# Nanobody mutations against a phosphate ABC transporter substrate-binding protein

The target was a phosphate ABC transporter substrate-binding protein from a Gammaproteobacteria bacterium.

Target sequence: MKLAHLTFWSFLVLFSGKLWAEEFLVIVHPDSSIKEADADSIKRLYLGKTSQLLGVRLTPADLPEGNSVRDAFYEKVVDKDASQLKAYWAQLIFTGGGSPPTVQNSDQTMVQWVLAKQNSIGYVSSSANTSNVKVIYRGSQ

Starting nanobody (numbered sequentially, not by an antibody scheme): QVQLVESGGGLVQAGGSLRLSCAASGFTGEIYVTAWYRQAPGKEREWVAAIPGSTSYTKYADSVKGRFTISRDNAKNTVYLQMNSLKPEDTAVYYCYVFNDKFYWGQGTQVTVSA

Structure prediction before any mutation:
């Protein structure tokens, strides 16, 4: 007559995993003389404070509002959320200080637009096919 | 569905007048600003005039001050650009631009001023 009492210790395994960071690539035409640029110079161009990046005139384009890659780009590079950006552009449009970049509706249309226009700059998801364009900056949210 | 429709462009002799209209429909939010831009062939788009959504305080590019007047008719949801004393250098495609919670461009209307 022997009863063994097994105390069962439940081990709670805590999984700590990193959440995905939205990664993006800033791209230019493959024939551009620009090889690399920092976030501050890209910021100045995207805010319309200059029309040039490293002495090269570039036309910027944006992904649409609500796009997560756009949100990551503007948070990392420009340090403005959607409402701050809207207020910035409303004031500039009213005073004639500039207009926001035009919109390309997807990573694919952004890449195609950059390929078609030698003096252009855009950004796309890190998962986009950028084999035919030049990557000058990599970032994440 | 949001639409911006420009009209009133055409061919006019120097010293003449045109009135451009920008009719806005389908907006669900407050319009912060309406502006006119223009683009001549081979040139960058240039700002011309602006009016806020809620007031009559207007602004103009120096090249058009005293000749152009921007105005708004809230009942028709339409912004106008009255262009007087037109010059050949005013020749361009004129674009309406509306900013509210997003930005919207019209398709443009051609203005041609002959000498």
């Amino acid at each position: 007559m022997k009863l063994a009492h097994l105390t069962f210790w439940s081990f709670l395994v805590l999984f700590s995993g990193k959440l995905w960071a939205e990664e993006f690539l800033v791209i230019v035409h493959p024939d551009s003389s620009i090889k690399e640029a920092d976030a501050d110079s890209i910021k100045r161009l995207y805010l319309g404070k200059t029309s040039q990046l490293l002495g090269v005139r570039l036309t910027p384009a944006d992904l649409p509002e609500g796009n997560s890659v756009r949100d990551a780009f503007y948070e990392k590079v420009v340090d403005k959320d959607a409402s701050q950006l809207k207020a910035y552009w409303a004031q500039l449009i009213f005073t004639g200080g500039g207009s926001p970049p035009t919109v390309q509706n997807s990573d694919q249309t952004m890449v195609q637009w950059v390929l078609a226009k030698q003096n252009s700059i855009g950004y796309v998801s890190s998962s986009a096919n950028t084999s035919n364009v030049k990557v000058i900056y990599r970032g994440s949210q | 569905q949001v639409q911006l429709v420009e009209s009133g462009g055409g061919l006019v002799q120097a010293g003449g007048s045109l009135r451009l209209s920008c009719a806005a429909s389908g907006f669900t939010g407050e319009i912060y600003v309406t502006a006119w831009y223009r683009q001549a062939p081979g040139k960058e788009r240039e700002w011309v005039a602006a009016i806020p959504g809620s007031t009559s305080y207007t602004k103009y590019a120096d090249s058009v001050k005293g000749r152009f007047t921007i105005s708004r008719d809230n009942a028709k949801n339409t912004v106008y650009l009255q262009m007087n004393s037109l010059k050949p250098e005013d020749t361009a495609v004129y674009y309406c631009y509306v900013f509210n919670d997003k930005f919207y461009w019209g398709q443009g209307t051609q203005v041609t001023v002959s000498a």

All structures and outcomes here were computed, and none was measured in an assay.

## Round 1: Tyr32→Asn and Ala50→Met

The nanobody's Tyr32 (CDR1) lay against target Lys86, and Ala50 (CDR2) against target Phe94. Together the mutations reduced predicted engagement, so the starting design remained the current lead. The variant had no reliable placement; methionine may have crowded Phe94.

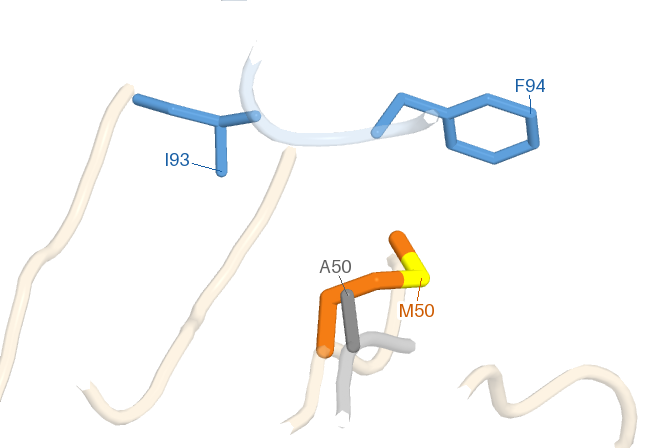
Ala50→Met near target Ile93 and Phe94, with the old side chain gray, the new one orange and target residues blue. In every panel, a dashed line is a polar contact in that particular model; the discussion ignores those that don't recur across predictions.

## Round 2: Ala50→Asp and Phe99→Tyr

Ala50 touched target Phe94, while Phe99 (CDR3) sat among the target's helical Lys86, Trp89, Ala90 and Ile93. With both mutations, predicted affinity decreased, and neither was kept. No dependable pose emerged. Each put a polar group against a largely nonpolar surface, where shedding water is probably costly.

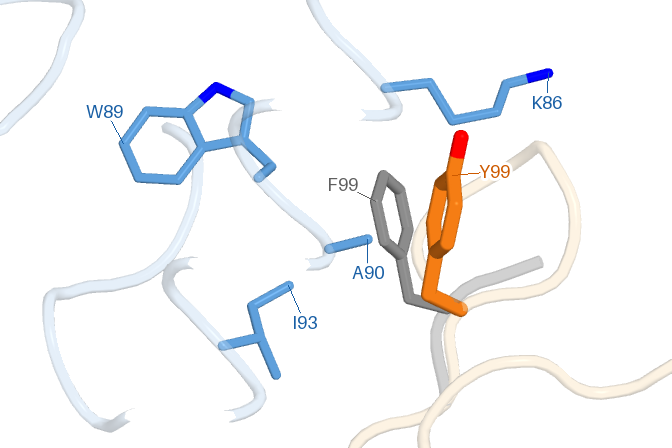
Phe99→Tyr, overlaid on the earlier pose, with target Lys86, Trp89, Ala90 and Ile93.

## Round 3: Lys59→Phe and Phe103→Trp

Lys59 (CDR2) rested on target Phe94, and Phe103 (CDR3) on target Pro100. The model indicated a weaker interface, and the lead stood. The pose was uncertain, leaving open whether either larger ring was responsible.

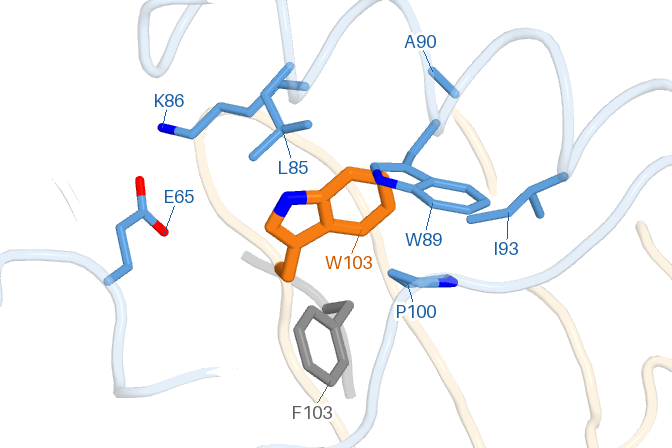
Phe103→Trp with target residues including Glu65, Trp89 and Pro100.

## Round 4: Tyr32→His and Phe99→Ile

Tyr32 contacted target Lys86, and Phe99 covered the Lys86–Ile93 helix face. Predicted binding improved greatly, and this variant became the current lead. Ile99 kept the same partners, while His32 only grazed target Ala90. Framework Tyr37 reached target Pro100 and Glu44 hydrogen-bonded to target Thr59, although Val33, Trp47 and Phe103 lost contacts. The smaller side chains may have let the nanobody settle differently, but their contributions could not be separated.

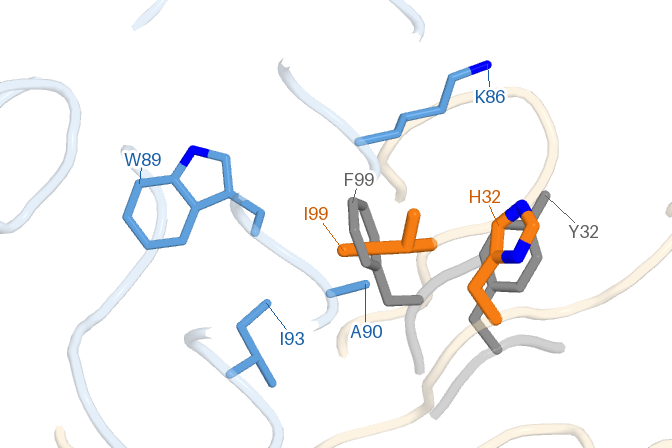
Phe99→Ile and Tyr32→His with target Lys86, Trp89, Ala90 and Ile93.

## Round 5: Val33→Leu and Lys102→Arg

Val33 (CDR1) touched target Ala90 and Ile93, and Lys102 (CDR3) lay against target Glu65. The variant was predicted to bind better and took over as lead. Leu33 additionally reached target Phe94 and Arg102 formed a salt bridge with Glu65, although Asp101 lost its backbone hydrogen bond to target Lys86. Either the added nonpolar coverage or the charge pairing could explain the gain.

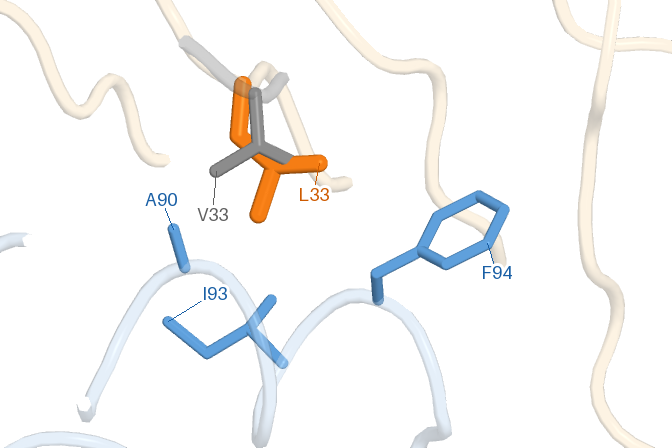
Val33→Leu with target Ala90, Ile93 and Phe94.

## Round 6: Tyr97→Phe and Phe103→Pro

Tyr97 (CDR3) contacted target Ile93 and Pro100. Phe103 now lay against target Leu85, Lys86 and Trp89, with a backbone hydrogen bond to Glu65. Predicted engagement fell far below the current lead's, and the pair was dropped. No trustworthy pose remained. Proline lacks a backbone NH and may have distorted CDR3, though the lost Tyr97 hydroxyl could also have mattered.

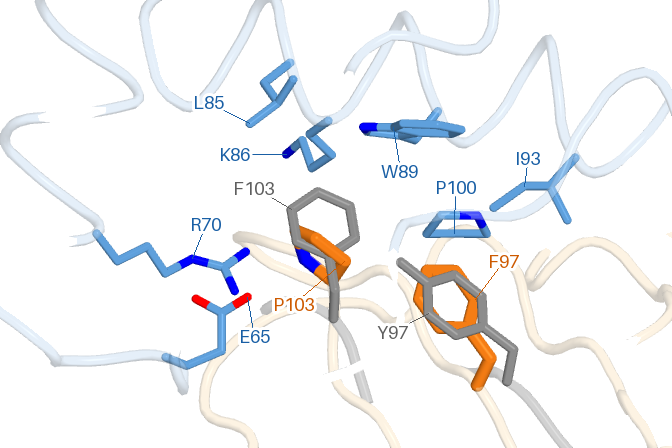
Phe103→Pro and Tyr97→Phe with target residues including Glu65, Trp89, Ile93 and Pro100.

## Round 7: Pro52→Phe and Ile99→Tyr

Pro52 (CDR2) touched target Phe94, and Ile99 touched target Lys86, Trp89 and Ala90. Predicted affinity dropped sharply, leaving the lead unchanged. The model could not place the variant with confidence. As in round 2, tyrosine at 99 was a suspect without being isolated.

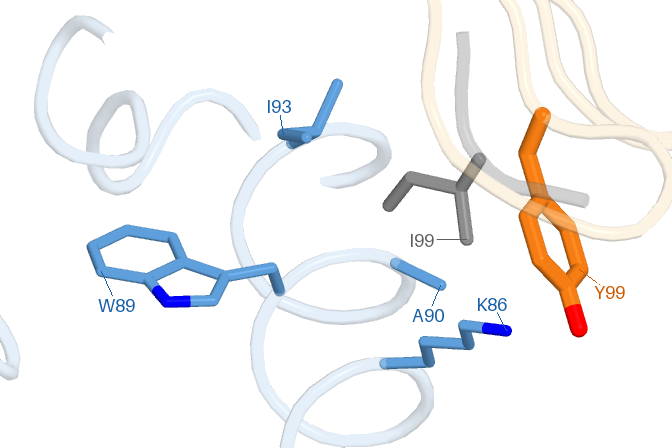
Ile99→Tyr with target Lys86, Trp89, Ala90 and Ile93.

## Round 8: Ile99→Tyr and Asn100→Ala

Ile99 sat on the target helix, while neighbouring Asn100 only brushed target Lys86. The modelled interface weakened greatly, and the variant was set aside. Tyr99 kept Lys86 and Ala90 but lost Trp89, and Ala100 made no consistent contact. Framework Tyr37 lost target Ile93, Ser99 and a hydrogen bond to the Gly98 backbone. A poorly accommodated hydroxyl may have shifted the nanobody.

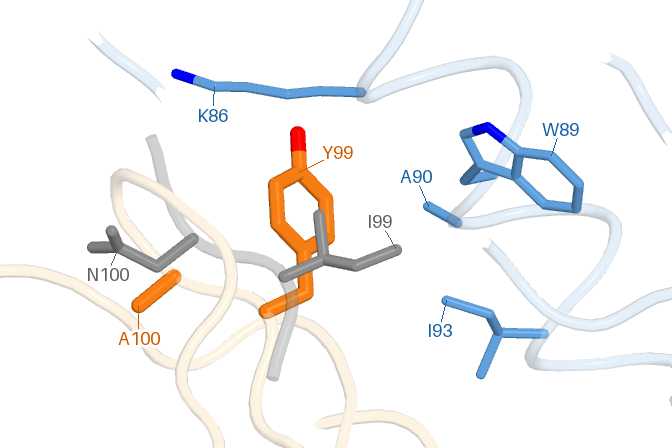
Ile99→Tyr and Asn100→Ala with target Lys86, Trp89, Ala90 and Ile93.

## Round 9: Ala50→Pro and Asn100→Ala

Ala50 contacted target Phe94, and Asn100 skimmed target Lys86. Predicted binding improved, giving a new lead. Pro50 and Ala100 kept those same contacts. Asp101 regained its backbone hydrogen bond to Lys86, while the Arg102 salt bridge and the Lys59 contact with Phe94 disappeared. Compact, nonpolar proline may suit the aromatic ring, but the contacts did not clearly explain the gain. Ala100's presence here pointed to Tyr99 as the liability in round 8.

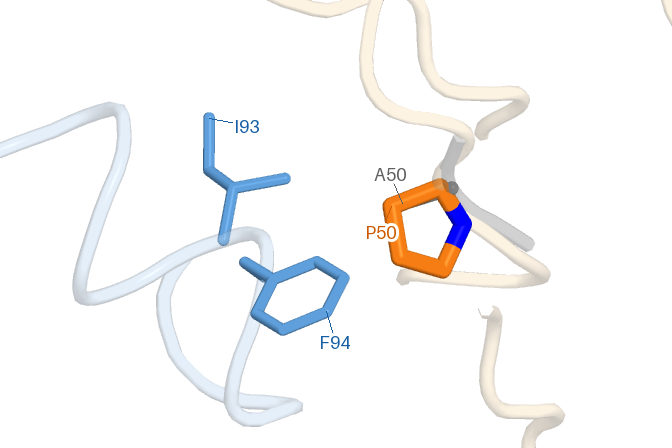
Ala50→Pro with target Ile93 and Phe94.

## Round 10: His32→Val, Pro52→Phe and Tyr57→Asp

His32 had no stable target contact, while Pro52 and Tyr57 (CDR2) both touched target Phe94. The variant was predicted to bind about as well as the current lead, which was retained. Val32 grazed target Ala90, and Phe52 and Asp57 both stayed against Phe94. Such different substitutions suggested a permissive edge of the interface.

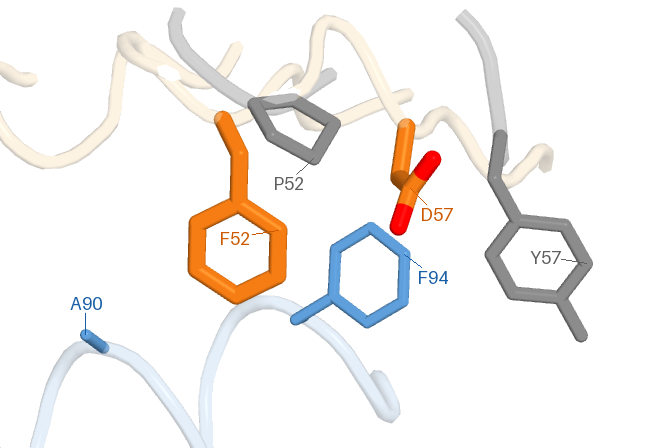
Pro52→Phe and Tyr57→Asp with target Ala90 and Phe94.

## Round 11: Gly29→Tyr and Ile99→Tyr

Gly29 (CDR1) made no lasting target contact, whereas Ile99 met target Lys86, Trp89 and Ala90. Predicted engagement was greatly reduced, and neither mutation was carried forward. The pose was unresolved. Tyr99 was again the likelier cause, although replacing glycine could have strained CDR1.

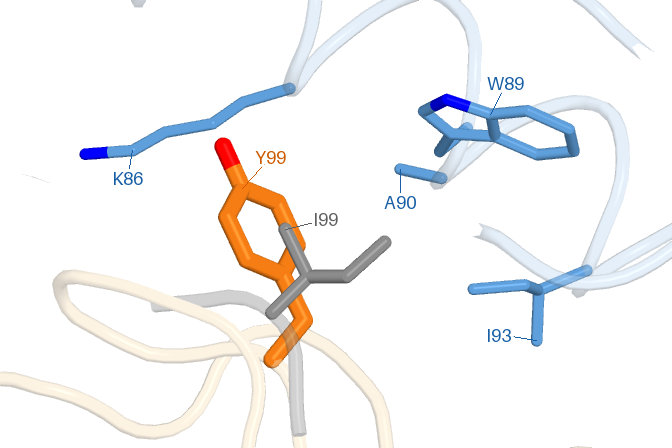
Ile99→Tyr beside target Lys86, Trp89, Ala90 and Ile93.

## Round 12: Pro52→Asn and Tyr57→Ile

Both original residues lay against target Phe94. Predicted affinity held about level, and the lead stayed. Asn52 made only glancing contact with the ring, Ile57 rested on it, and Lys59 returned to it. Neither position appeared to need a particular side chain.

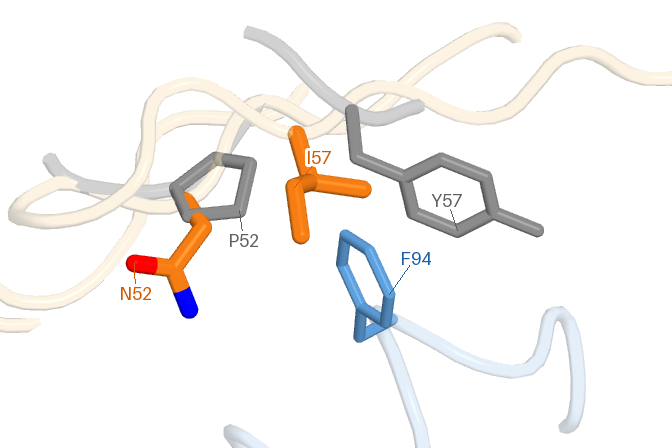
Tyr57→Ile and Pro52→Asn with target Phe94.

## Round 13: Pro52→Phe and Ile99→Tyr

The round 7 pair was applied to the newer lead, where Pro52 still touched target Phe94 and Ile99 the target helix. The model indicated a much weaker interface, and the pair was discarded. No reliable pose was found. Since Phe52 had been tolerated in round 10, Tyr99 was probably responsible.

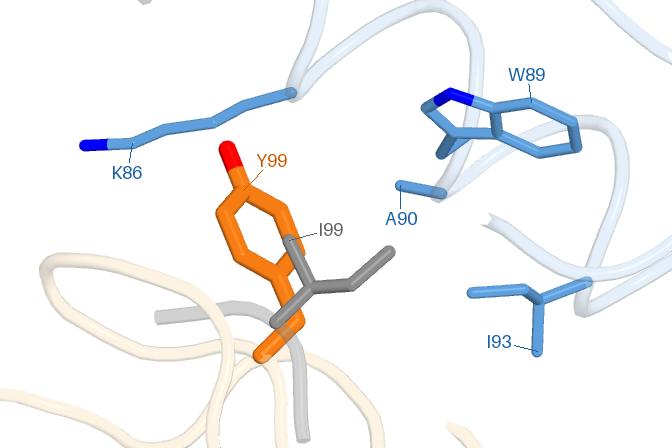
Ile99→Tyr against target Lys86, Trp89, Ala90 and Ile93.

## Round 14: Asp101→Trp and Phe103→Lys

In CDR3, Asp101 made a backbone hydrogen bond to target Lys86. Phe103 made one to target Glu65 and contacted Leu85, Lys86 and Trp89. Predicted binding worsened greatly, so the lead was kept. The placement was uncertain. Lysine may have been unwelcome beside nonpolar residues and the like-charged Lys86, or tryptophan may have crowded the loop.

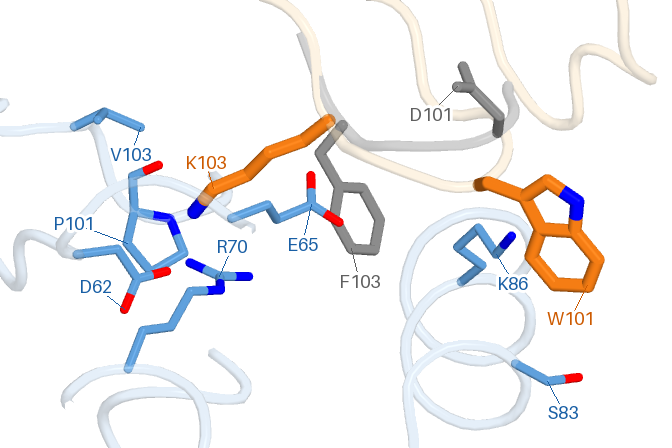
Phe103→Lys and Asp101→Trp, overlaid on the earlier pose, with target residues including Glu65, Arg70 and Lys86.

## Round 15: Tyr57→Asp, Ile99→Phe and Phe103→Val

Tyr57 touched target Phe94. Ile99 contacted target Lys86, Trp89 and Ala90, and Phe103 spanned target Glu65, Leu85, Lys86 and Trp89. The variant was predicted to bind better and became the current lead.

The pose shifted. Phe99 added target Ile93 and Pro100 to its partners, Val103 moved to Pro100, and Asp57 stayed on Phe94. His32 gained a hydrogen bond to Lys86, while Tyr37 lost its hold on the target's Gly98–Pro100 loop. Shrinking residue 103 may have made room for the ring at 99, though no variant tested this separately.

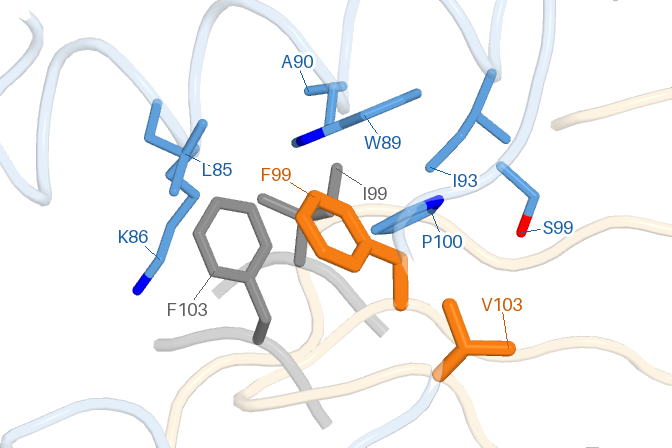
Ile99→Phe and Phe103→Val with target residues including Lys86, Trp89, Ile93 and Pro100.

## Round 16: Pro50→His and Phe99→Leu

Pro50 rested on target Phe94, and Phe99 bridged the target helix and Pro100. Predicted engagement dropped steeply, and both mutations were rejected. No credible pose was obtained. Histidine may have been too large or polar at 50, consistent with the methionine and aspartate variants. Leucine's role was unclear, since isoleucine had worked at 99.

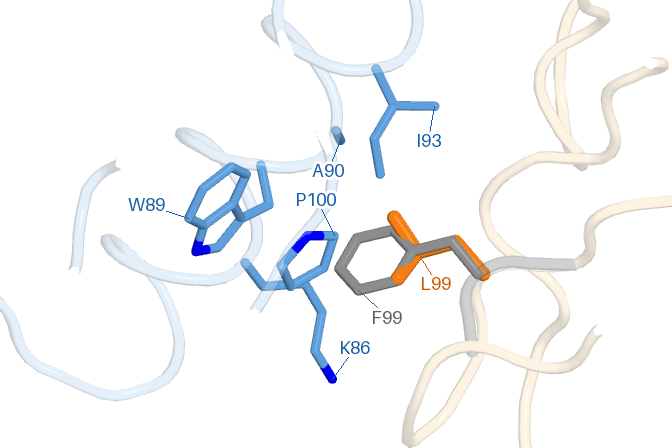
Phe99→Leu, overlaid on the earlier pose, with target Lys86, Trp89, Ala90, Ile93 and Pro100.

## Round 17: His32→Asn, Leu33→Ile and Thr58→Arg

His32 hydrogen-bonded to target Lys86, Leu33 covered target Ile93 and Phe94, and Thr58 (CDR2) grazed Phe94. Predicted affinity was about unchanged, and the lead stood. Ile33 and Arg58 preserved their predecessors' contacts. Asn32 only brushed Lys86 and Ala90, but a new backbone hydrogen bond from Ala100 to Lys86 may have compensated.

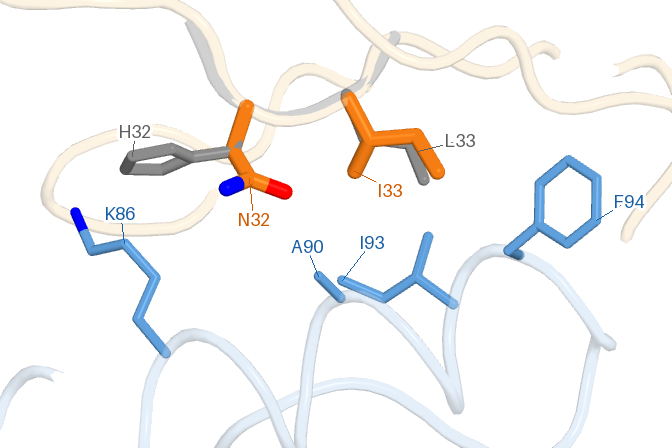
Leu33→Ile and His32→Asn with target Lys86, Ala90, Ile93 and Phe94.

## The final design

The round 15 design was best overall, with a confidently modelled interface and far better predicted binding than the start. It carried Tyr32→His, Val33→Leu, Ala50→Pro, Tyr57→Asp, Asn100→Ala, Lys102→Arg and Phe103→Val, with phenylalanine restored at 99.

Final sequence: QVQLVESGGGLVQAGGSLRLSCAASGFTGEIHLTAWYRQAPGKEREWVAPIPGSTSDTKYADSVKGRFTISRDNAKNTVYLQMNSLKPEDTAVYYCYVFADRVYWGQGTQVTVSA

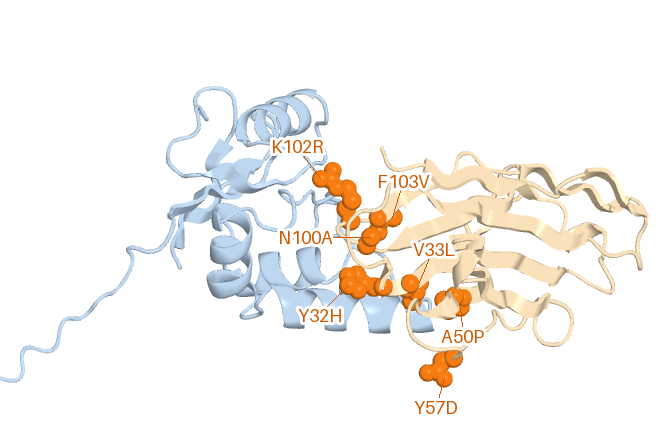
The final complex, with the target pale blue, the nanobody pale orange and side chains differing from the start as orange spheres.

## What this target wants from a binder

The predictions favored nonpolar coverage of the target's Lys86, Trp89, Ala90, Ile93 and Phe94, extending to Pro100. On the nanobody, this meant phenylalanine or isoleucine at 99, leucine or isoleucine at 33, and compact proline or alanine at 50. Valine at 103 accompanied Phe99 in the best design.

Trp47 and Tyr97 added packing and hydrogen bonds to the target's Ile93 backbone and Ser99, respectively. His32 hydrogen-bonded to target Lys86, and Arg102 to target Asn105. Positions 32, 52 and 57 accepted varied side chains.

The predictions most consistently disfavored tyrosine at 99. They also argued against larger or charged residues at 50, and proline, lysine or tryptophan at 103, although each of these was tested only alongside another mutation.